Reshaping a minibinder for an Ig-like domain

The binder covers a largely hydrophobic face of beta strands, with its bordering loops, on an Ig-like domain of human V-set and immunoglobulin domain-containing protein 10-like 2.

Target sequence: PALAPPALCTVMLWEPLGRPTCWSTATMGDQFIMLSCEWPGGEPPATLGWLDEQQQPLGGSSSSMAVHLLQAQEDLAGREFTCRGTHLLRTPDPHCHLQLE

Starting binder, 93 residues: GGASRRRLRRRLAIRSLIPMLLNLAVGLVKDQAENPEVQRRILRELRGLLDQLEQSGSPEVREFVREVRREVEENQDETIAIMRRIQRARRAQ

Predicted structure:
């Protein structure tokens, strides 16, 4: 038809753009390291979660932004962490890999 | 001595984490207007980020997050000032 029903516009879905991006930040004094991951823009919003080297969850899932706080330790150097993003319109699930220094 | 140095490091860590989390929270809100409604939305996102950190952490991390939450609550004017600075920086980009 020449006109879309009004309700159609309110149920439109779209994927987030690009891929998840991630980074780490030390807190002042080097007591903690914050892992941050974002993948904004989707409708519904993407679900993000952090994984350890064995691909096991470090915490719960969250939408559009995931953060996780590690207590700084010498044995963290060189460890790898993965942020996994899921969205119903994106398969396979994209990942952002982060290796600590 | 050692106890005083640990308390100083802890306070500095708290003071550095708040701006970092606020920067993330401001980025999650797509309206950068400096009014109470947008401020409440940003603070809601900040609380969500603190909830994530608390749920995922060890007991020591959870205690640290509770201290950050308390600092935000006791110093709301300073928190809003930091929020506004971040909003202005993002608009200038």
């Amino acid at each position: 038809p020449a006109l879309a029903p009004p309700a159609l516009c309110t149920v439109m879905l779209w994927e987030p753009l690009g891929r998840p991006t991630c980074w780490s930040t030390a807190t002042m004094g080097d007591q903690f390291i914050m892992l941050s991951c974002e993948w904004p823009g989707g409708e519904p919003p993407a679900t993000l979660g952090w994984l350890d080297e064995q691909q096991q969850p470090l915490g719960g899932s969250s939408s559009s932004m995931a953060v996780h706080l590690l207590q700084a330790q010498e044995d963290l150097a060189g460890r790898e962490f993965t942020c996994r993003g899921t969205h119903l319109l994106r398969t396979p699930d994209p990942h952002c890999h982060l290796q600590l220094e | 001595g050692g106890a005083s140095r640990r308390r100083l490091r802890r306070r500095l860590a708290i003071r550095s984490l708040i701006p970092m989390l606020l920067n993330l929270a401001v980025g999650l809100v797509k309206d950068q207007a400096e009014n109470p409604e947008v401020q409440r939305r940003i603070l809601r996102e900040l609380r969500g980020l603190l909830d994530q950190l608390e749920q995922s952490g060890s007991p020591e991390v959870r205690e640290f997050v509770r201290e950050v939450r308390r600092e935000v609550e006791e110093n709301q004017d300073e928190t809003i000032a930091i929020m506004r600075r971040i909003q202005r920086a993002r608009r200038a980009q």

Every structure here is a computer model, and every binding outcome is predicted from such models rather than measured.

The target's strands present Phe32, Met34, Met65, Val67 and Leu69, while its loops supply Met28, Gln31 and Ser62. The binder's first helix runs past target Met28, Met34 and Met65, its second lies along Val67 to Leu69, and its third reaches Phe32. Each candidate makes substitutions in the baseline, the best binder so far, and is compared with it.

Problem: Do tryptophan in place of Ala13 and glycine in place of Ser56 reduce the binder's affinity?

Solution: No, predicted affinity rises, and this candidate becomes the baseline. On the first helix, Ala13 only grazes target Met28 and Gln31, whereas tryptophan rests against both and hydrogen-bonds to the Met28 backbone. On the second, glycine gives up serine's hydrogen bond to target His68 but may ease the fit beside Leu58 and Gly59. Either substitution could be responsible.

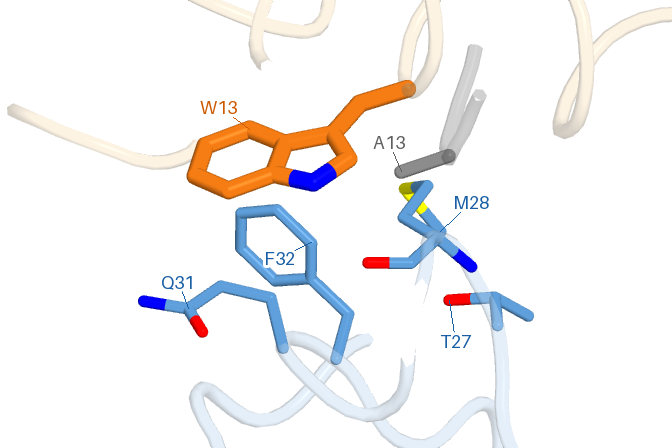
Tryptophan (orange) in place of Ala13 (gray), with target Thr27, Met28, Gln31 and Phe32 in blue. Only one of the repeated predictions is pictured each time, with dashes for its possible hydrogen bonds; the discussion ignores those that don't recur across predictions.

Problem: Do glutamine in place of Leu49 and leucine in place of Glu60 sacrifice binding strength?

Solution: Yes, predicted strength falls. Leu49, on the second helix, sits against target Val67, which the polar glutamine only brushes. Binder Gln52 also trades its hydrogen bonds to target Ser62 and Met65 for one to Gly60. Binder position 60, on the third helix, makes little contact either way, so position 49 is the likelier cause.

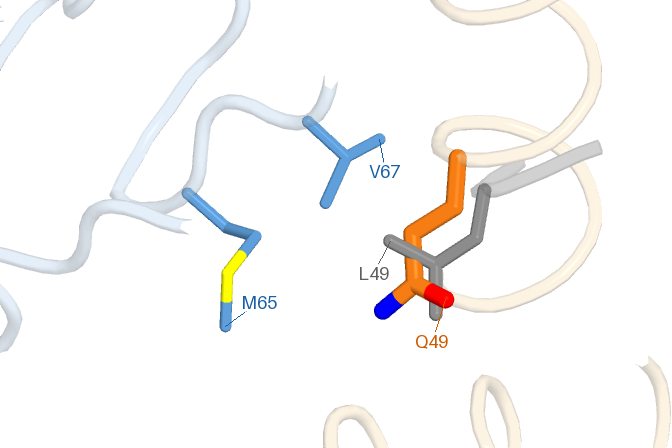
Glutamine in place of Leu49, beside target Met65 and Val67.

Problem: Should the candidate with glycine in place of Arg9 and phenylalanine in place of Leu21 be considered a downgrade?

Solution: Yes, a large predicted downgrade, with no reliable bound structure. In the baseline, Arg9 has no lasting contact and Leu21 rests on target Met34. A rigid ring may crowd that methionine, or glycine may loosen the first helix.

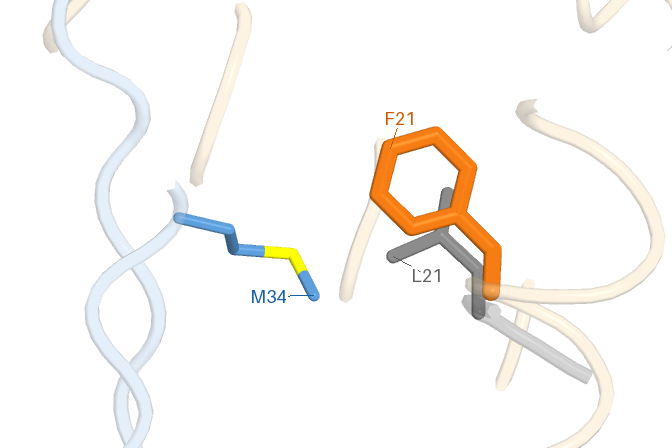
Phenylalanine in place of Leu21, beside target Met34.

Problem: Is alanine in place of Leu28, with glutamine in place of Leu53, an upgrade?

Solution: No, it is a steep downgrade in the model. Alanine still reaches target Met65 from the first helix. Leu53, on the second, covers target Val67, His68 and Leu69, while glutamine lies on Val67 and Leu69 and hydrogen-bonds to their backbone. The binder shifts and its Gln52 loses both bonds to the target backbone, so the new bonds seem a poor exchange.

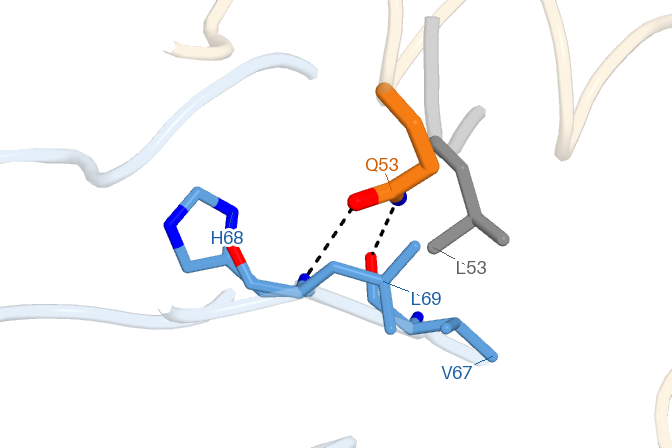
Glutamine in place of Leu53, with target Val67, His68 and Leu69.

Problem: How does the candidate with tyrosine in place of Gln52 and serine in place of Gly56 rank against the baseline?

Solution: Far below it in predicted binding. The amide of Gln52 hydrogen-bonds to target Ser62 and the backbone of Met65 and Val67. Tyrosine spreads over the neighbouring target loop but bonds only to the Gly60 backbone. Serine regains its bond to target His68, yet binder Val61 and Phe64 lose packing, suggesting that the third helix sits less well.

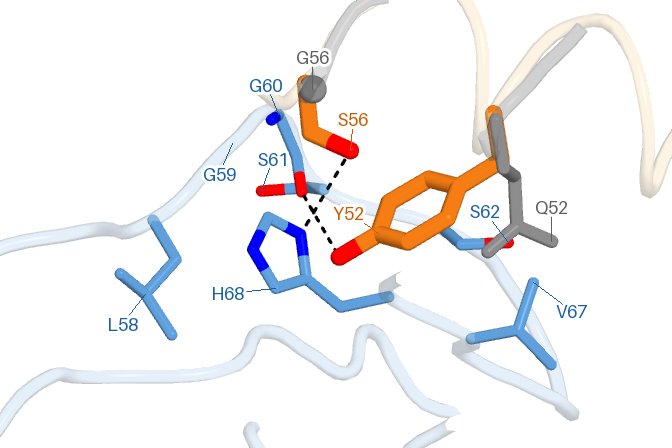
Tyrosine in place of Gln52 and serine in place of Gly56, with target Gly60, Ser62, Val67 and His68.

Problem: What is expected for binding with lysine in place of Leu49 and alanine in place of Leu53?

Solution: Decline, and a large one. Both leucines cover target Val67 in the baseline, and the candidate cannot be placed with confidence. Lysine probably brings charge onto a nonpolar patch while alanine leaves a gap.

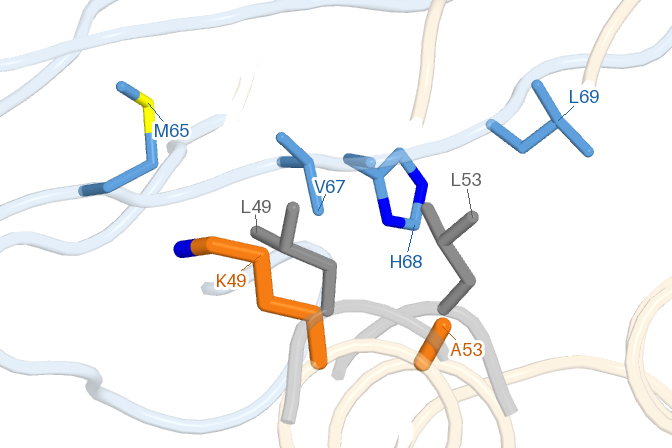
Lysine in place of Leu49 and alanine in place of Leu53, overlaid on the baseline pose near target Met65, Val67 and Leu69.

Problem: Do lysine in place of Leu53 and proline in place of Glu60 reduce affinity?

Solution: Yes, predicted affinity drops sharply, and no dependable complex emerges. Lysine would put a charge where leucine covers target Val67 and Leu69. Proline, lacking a backbone amide hydrogen, may also disturb the third helix.

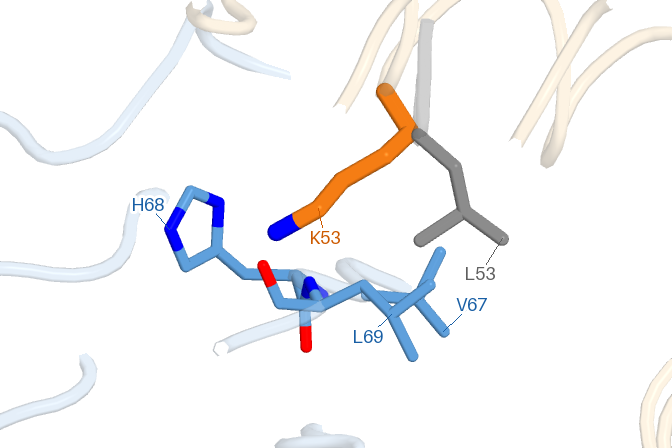
Lysine in place of Leu53, overlaid on the baseline pose near target Val67, His68 and Leu69.

Problem: Do valine in place of Gln52 and tryptophan in place of Phe64 sacrifice binding strength?

Solution: Yes, a great deal of predicted strength is lost. Valine still meets target Val67, but its side chain cannot make glutamine's hydrogen bonds. On the third helix, Phe64 touches target Met28, Phe32 and Leu69, while the bulkier tryptophan keeps only Phe32. Both losses plausibly matter.

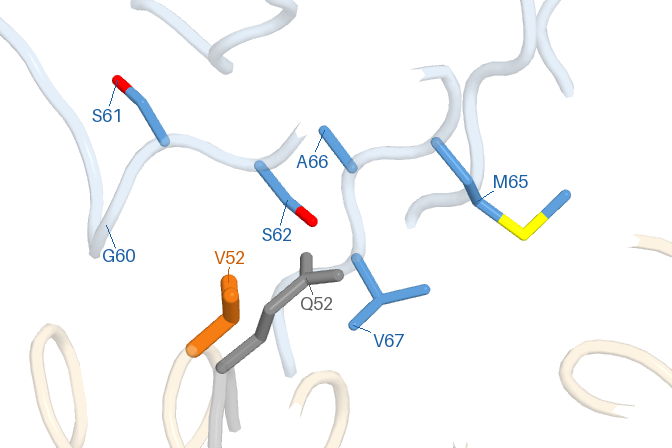
Valine in place of Gln52, with target Ser62, Met65, Ala66 and Val67.

Problem: Should tyrosine in place of Ser16, with valine in place of Leu49, count as a downgrade?

Solution: Yes, a severe one is predicted. Tyrosine, on the first helix, lies against target Met28, which serine only skims. The shorter valine, however, scarcely reaches target Val67, and binder Gln52 loses its bond to the target's Met65 backbone. Position 49 seems to need leucine's reach as well as its hydrophobicity.

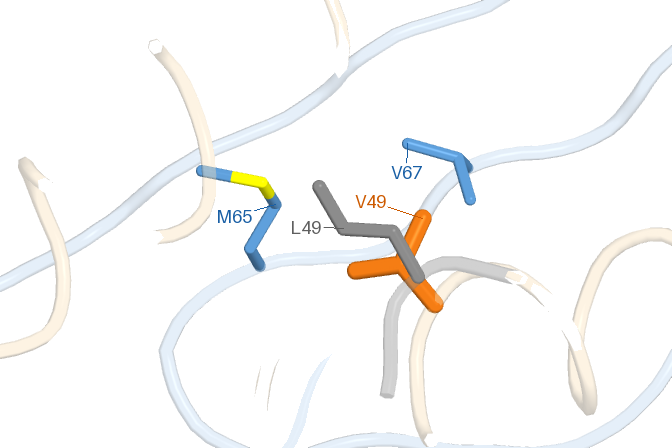
Valine in place of Leu49, beside target Met65 and Val67.

Problem: Is lysine in place of Leu17, with phenylalanine in place of Val61, an upgrade?

Solution: No, it is a major predicted downgrade, and the binder's placement is uncertain. In the baseline, Leu17 on the first helix meets target Met28, and Val61 fits against target Phe32 and Leu69. Charge at the first site or bulk at the second could spoil that nonpolar fit.

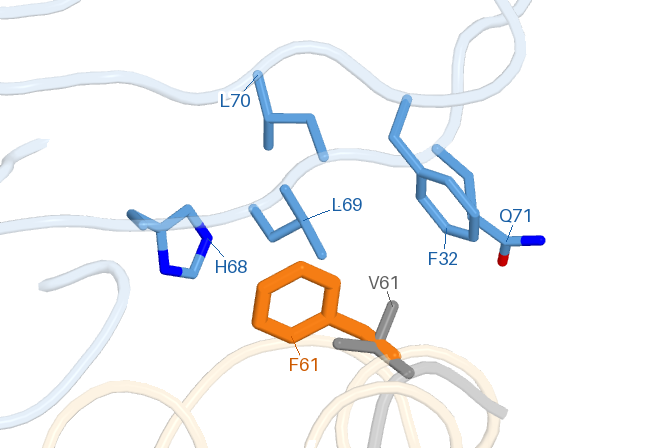
Phenylalanine in place of Val61, overlaid on the baseline pose near target Phe32, Leu69 and Gln71.

Problem: Where does the candidate with lysine in place of Leu24 and valine in place of Leu28 rank?

Solution: Below the baseline in modelled binding. Leu24, on the first helix, touches the target only lightly, while lysine hydrogen-bonds to target Ser36 and lies along Met65 and Val67. Valine loses the contact that Leu28 makes with target Met65. That loss, or the cost of partly burying a charge, may outweigh the gains.

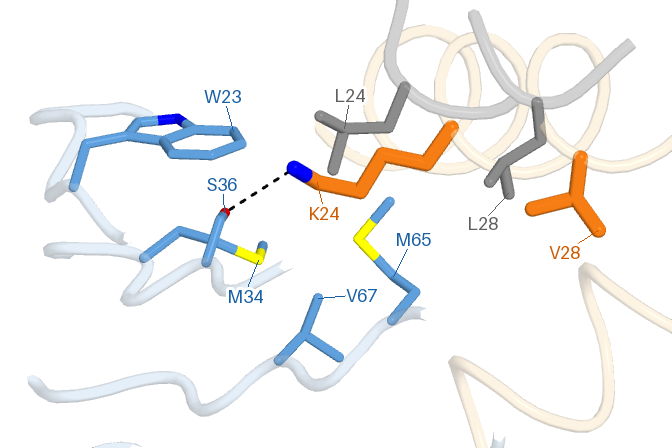
Lysine in place of Leu24 and valine in place of Leu28, with target Ser36, Met65 and Val67.

Problem: What verdict describes the predicted effect of threonine in place of Ser16 and tyrosine in place of Leu21?

Solution: Decline, by a wide margin. Ser16 lies at the edge of target Met28 and Leu21 sits on target Met34, but the candidate yields no trustworthy structure for comparison. As with phenylalanine, a ring at position 21 may be too large.

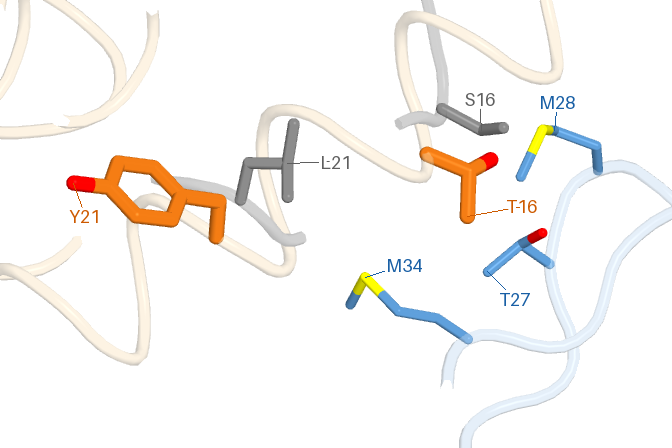
Threonine in place of Ser16 and tyrosine in place of Leu21, overlaid on the baseline pose near target Thr27, Met28 and Met34.

Problem: Do phenylalanine in place of Ser16 and glutamine in place of Gly56 reduce affinity?

Solution: Yes, computed affinity falls greatly. Phenylalanine, like serine, hardly meets target Met28. Where glycine makes only glancing contact, glutamine hydrogen-bonds to target His68 and the backbone of Val67 and Leu69. Binder Trp13 slips off target Gln31, but the contacts do not explain so large a fall.

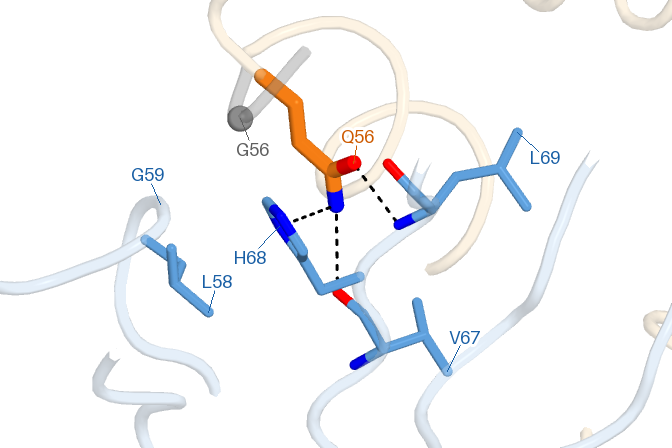
Glutamine in place of Gly56, with target Leu58, Gly59, Val67, His68 and Leu69.

Problem: Do phenylalanine in place of Leu49 and aspartate in place of Glu60 sacrifice binding strength?

Solution: Yes, the predicted loss is heavy, and no convincing pose remains. Aspartate keeps the charge of a residue that only brushes target Gln71. Suspicion therefore falls on phenylalanine, whose flat ring may not fit where leucine meets target Val67.

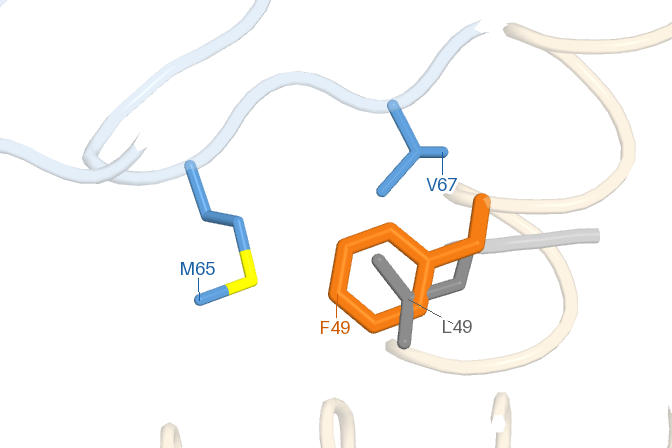
Phenylalanine in place of Leu49, beside target Met65 and Val67.

Problem: Should lysine in place of Arg9, with alanine in place of Trp13, be considered a downgrade?

Solution: No, it is a large predicted upgrade and becomes the baseline. Lysine rests on target Gln31, where arginine has no lasting contact. Alanine gives up tryptophan's packing on target Met28 but still touches Gln31, and its own backbone hydrogen-bonds to that of Met28. Binder Leu12 now settles on that methionine too. Removing the bulky ring may let the first helix sit more snugly against the loop.

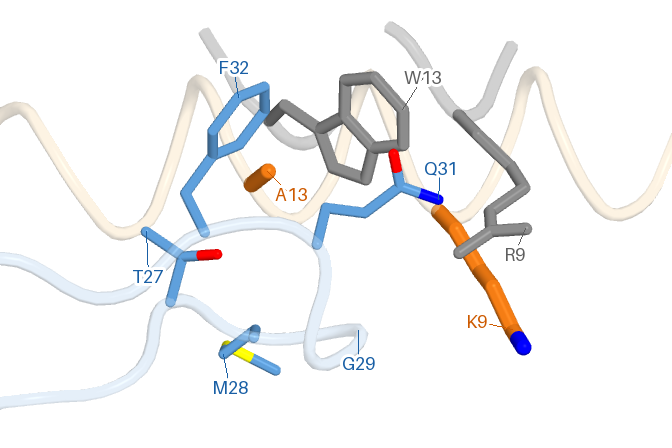
Lysine in place of Arg9 and alanine in place of Trp13, with target Met28, Gly29 and Gln31.

Problem: Is tyrosine in place of Leu12, with glutamine in place of Met20, an upgrade?

Solution: No, a deep downgrade is predicted, without a credible bound arrangement. In the baseline's first helix, Leu12 covers target Met28, and Met20 spans target Thr25 and Met34. Both replacements add polar groups, which probably suit these largely nonpolar contacts poorly.

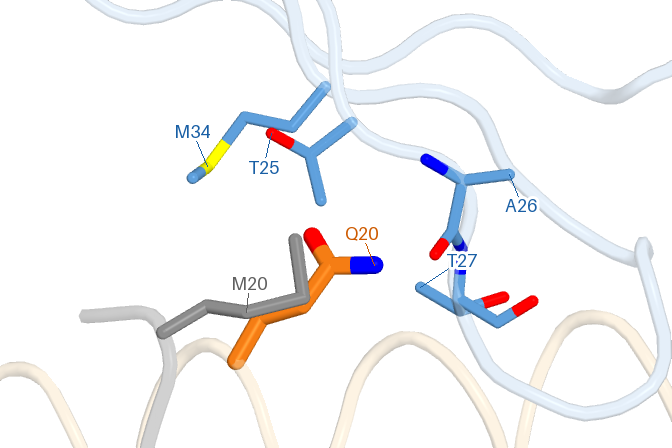
Glutamine in place of Met20, overlaid on the baseline pose near target Thr25, Thr27 and Met34.

Problem: How does the candidate with arginine in place of Lys9 and methionine in place of Leu46 rank?

Solution: About level with the baseline in predicted binding, so neither substitution is kept. Arginine touches target Gln31 as lysine does and adds Gly29. Position 46, on the second helix, has no lasting target contact either way. This suggests that the earlier gain owes more to Ala13 than to Lys9.

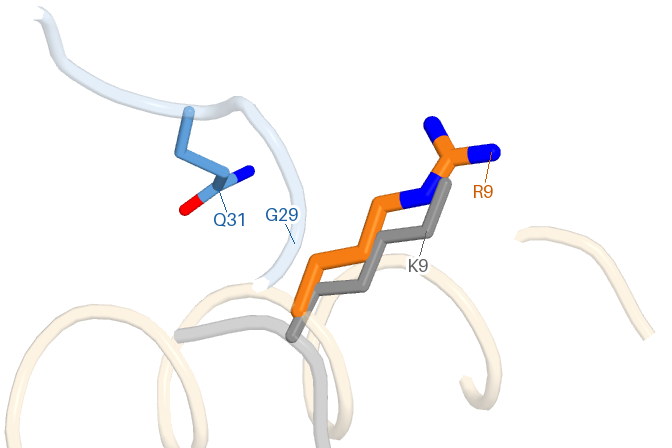
Arginine in place of Lys9, beside target Gly29 and Gln31.

Problem: What change in binding is predicted for alanine in place of Arg6 and methionine in place of Lys9?

Solution: None, essentially, and the baseline stands. Position 6 grazes target Gln31 with either side chain, and methionine touches that loop more lightly than lysine does. Neither positive charge at this end of the first helix appears essential.

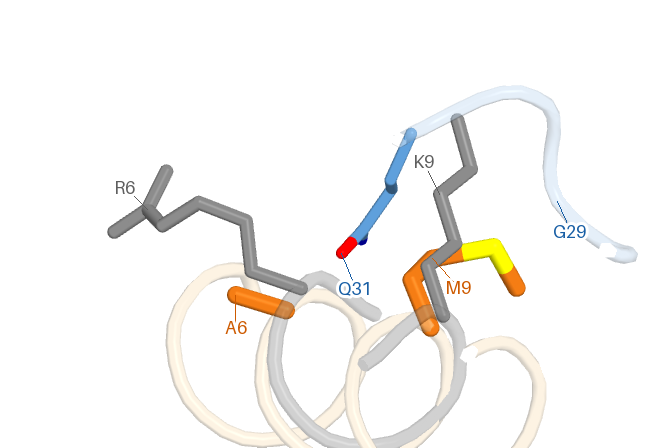
Alanine in place of Arg6 and methionine in place of Lys9, beside target Gly29 and Gln31.

The best design overall is: GGASRRRLKRRLAIRSLIPMLLNLAVGLVKDQAENPEVQRRILRELRGLLDQLEQGGSPEVREFVREVRREVEENQDETIAIMRRIQRARRAQ

It has a confidently modelled interface and is predicted to bind far better than the start. It carries lysine in place of Arg9 and glycine in place of Ser56, with position 13 back at alanine. Because position 9 seems tolerant, Gly56 is the likelier source of the gain, although no candidate tests it alone.

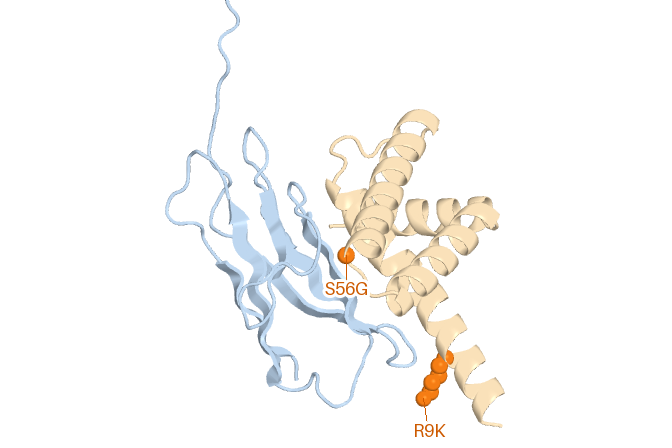
The final complex, with the target in pale blue, the binder in pale orange and the substituted side chains as orange spheres.

For this target, the predictions favor a closely fitted hydrophobic surface. On the binder's first helix, Leu12 covers target Met28, Leu17 meets target Thr27 and Leu69, Met20 and Leu21 cover target Met34, and Leu24 and Leu28 cover target Met65. On the second, Leu49 and Leu53 hold target Val67, and on the third, Val61 and Phe64 meet target Phe32 and Leu69. The main polar anchor is binder Gln52, whose amide bonds to target Ser62 and the Val67 backbone. Small binder residues are favored next to the loops: Ala13 and Ser16, which bond to the target's Met28 backbone, and Gly56.

Since the substitutions come in pairs, the cautions are inferences. The predictions favor keeping charged or polar side chains out of binder positions 17, 20, 49 and 53, avoiding aromatic rings at 21, 49 and 61, and leaving the leucines at 28 and 49 unshortened. They allow more freedom at 6, 9 and 46, and they favor preserving the fit over adding hydrogen bonds.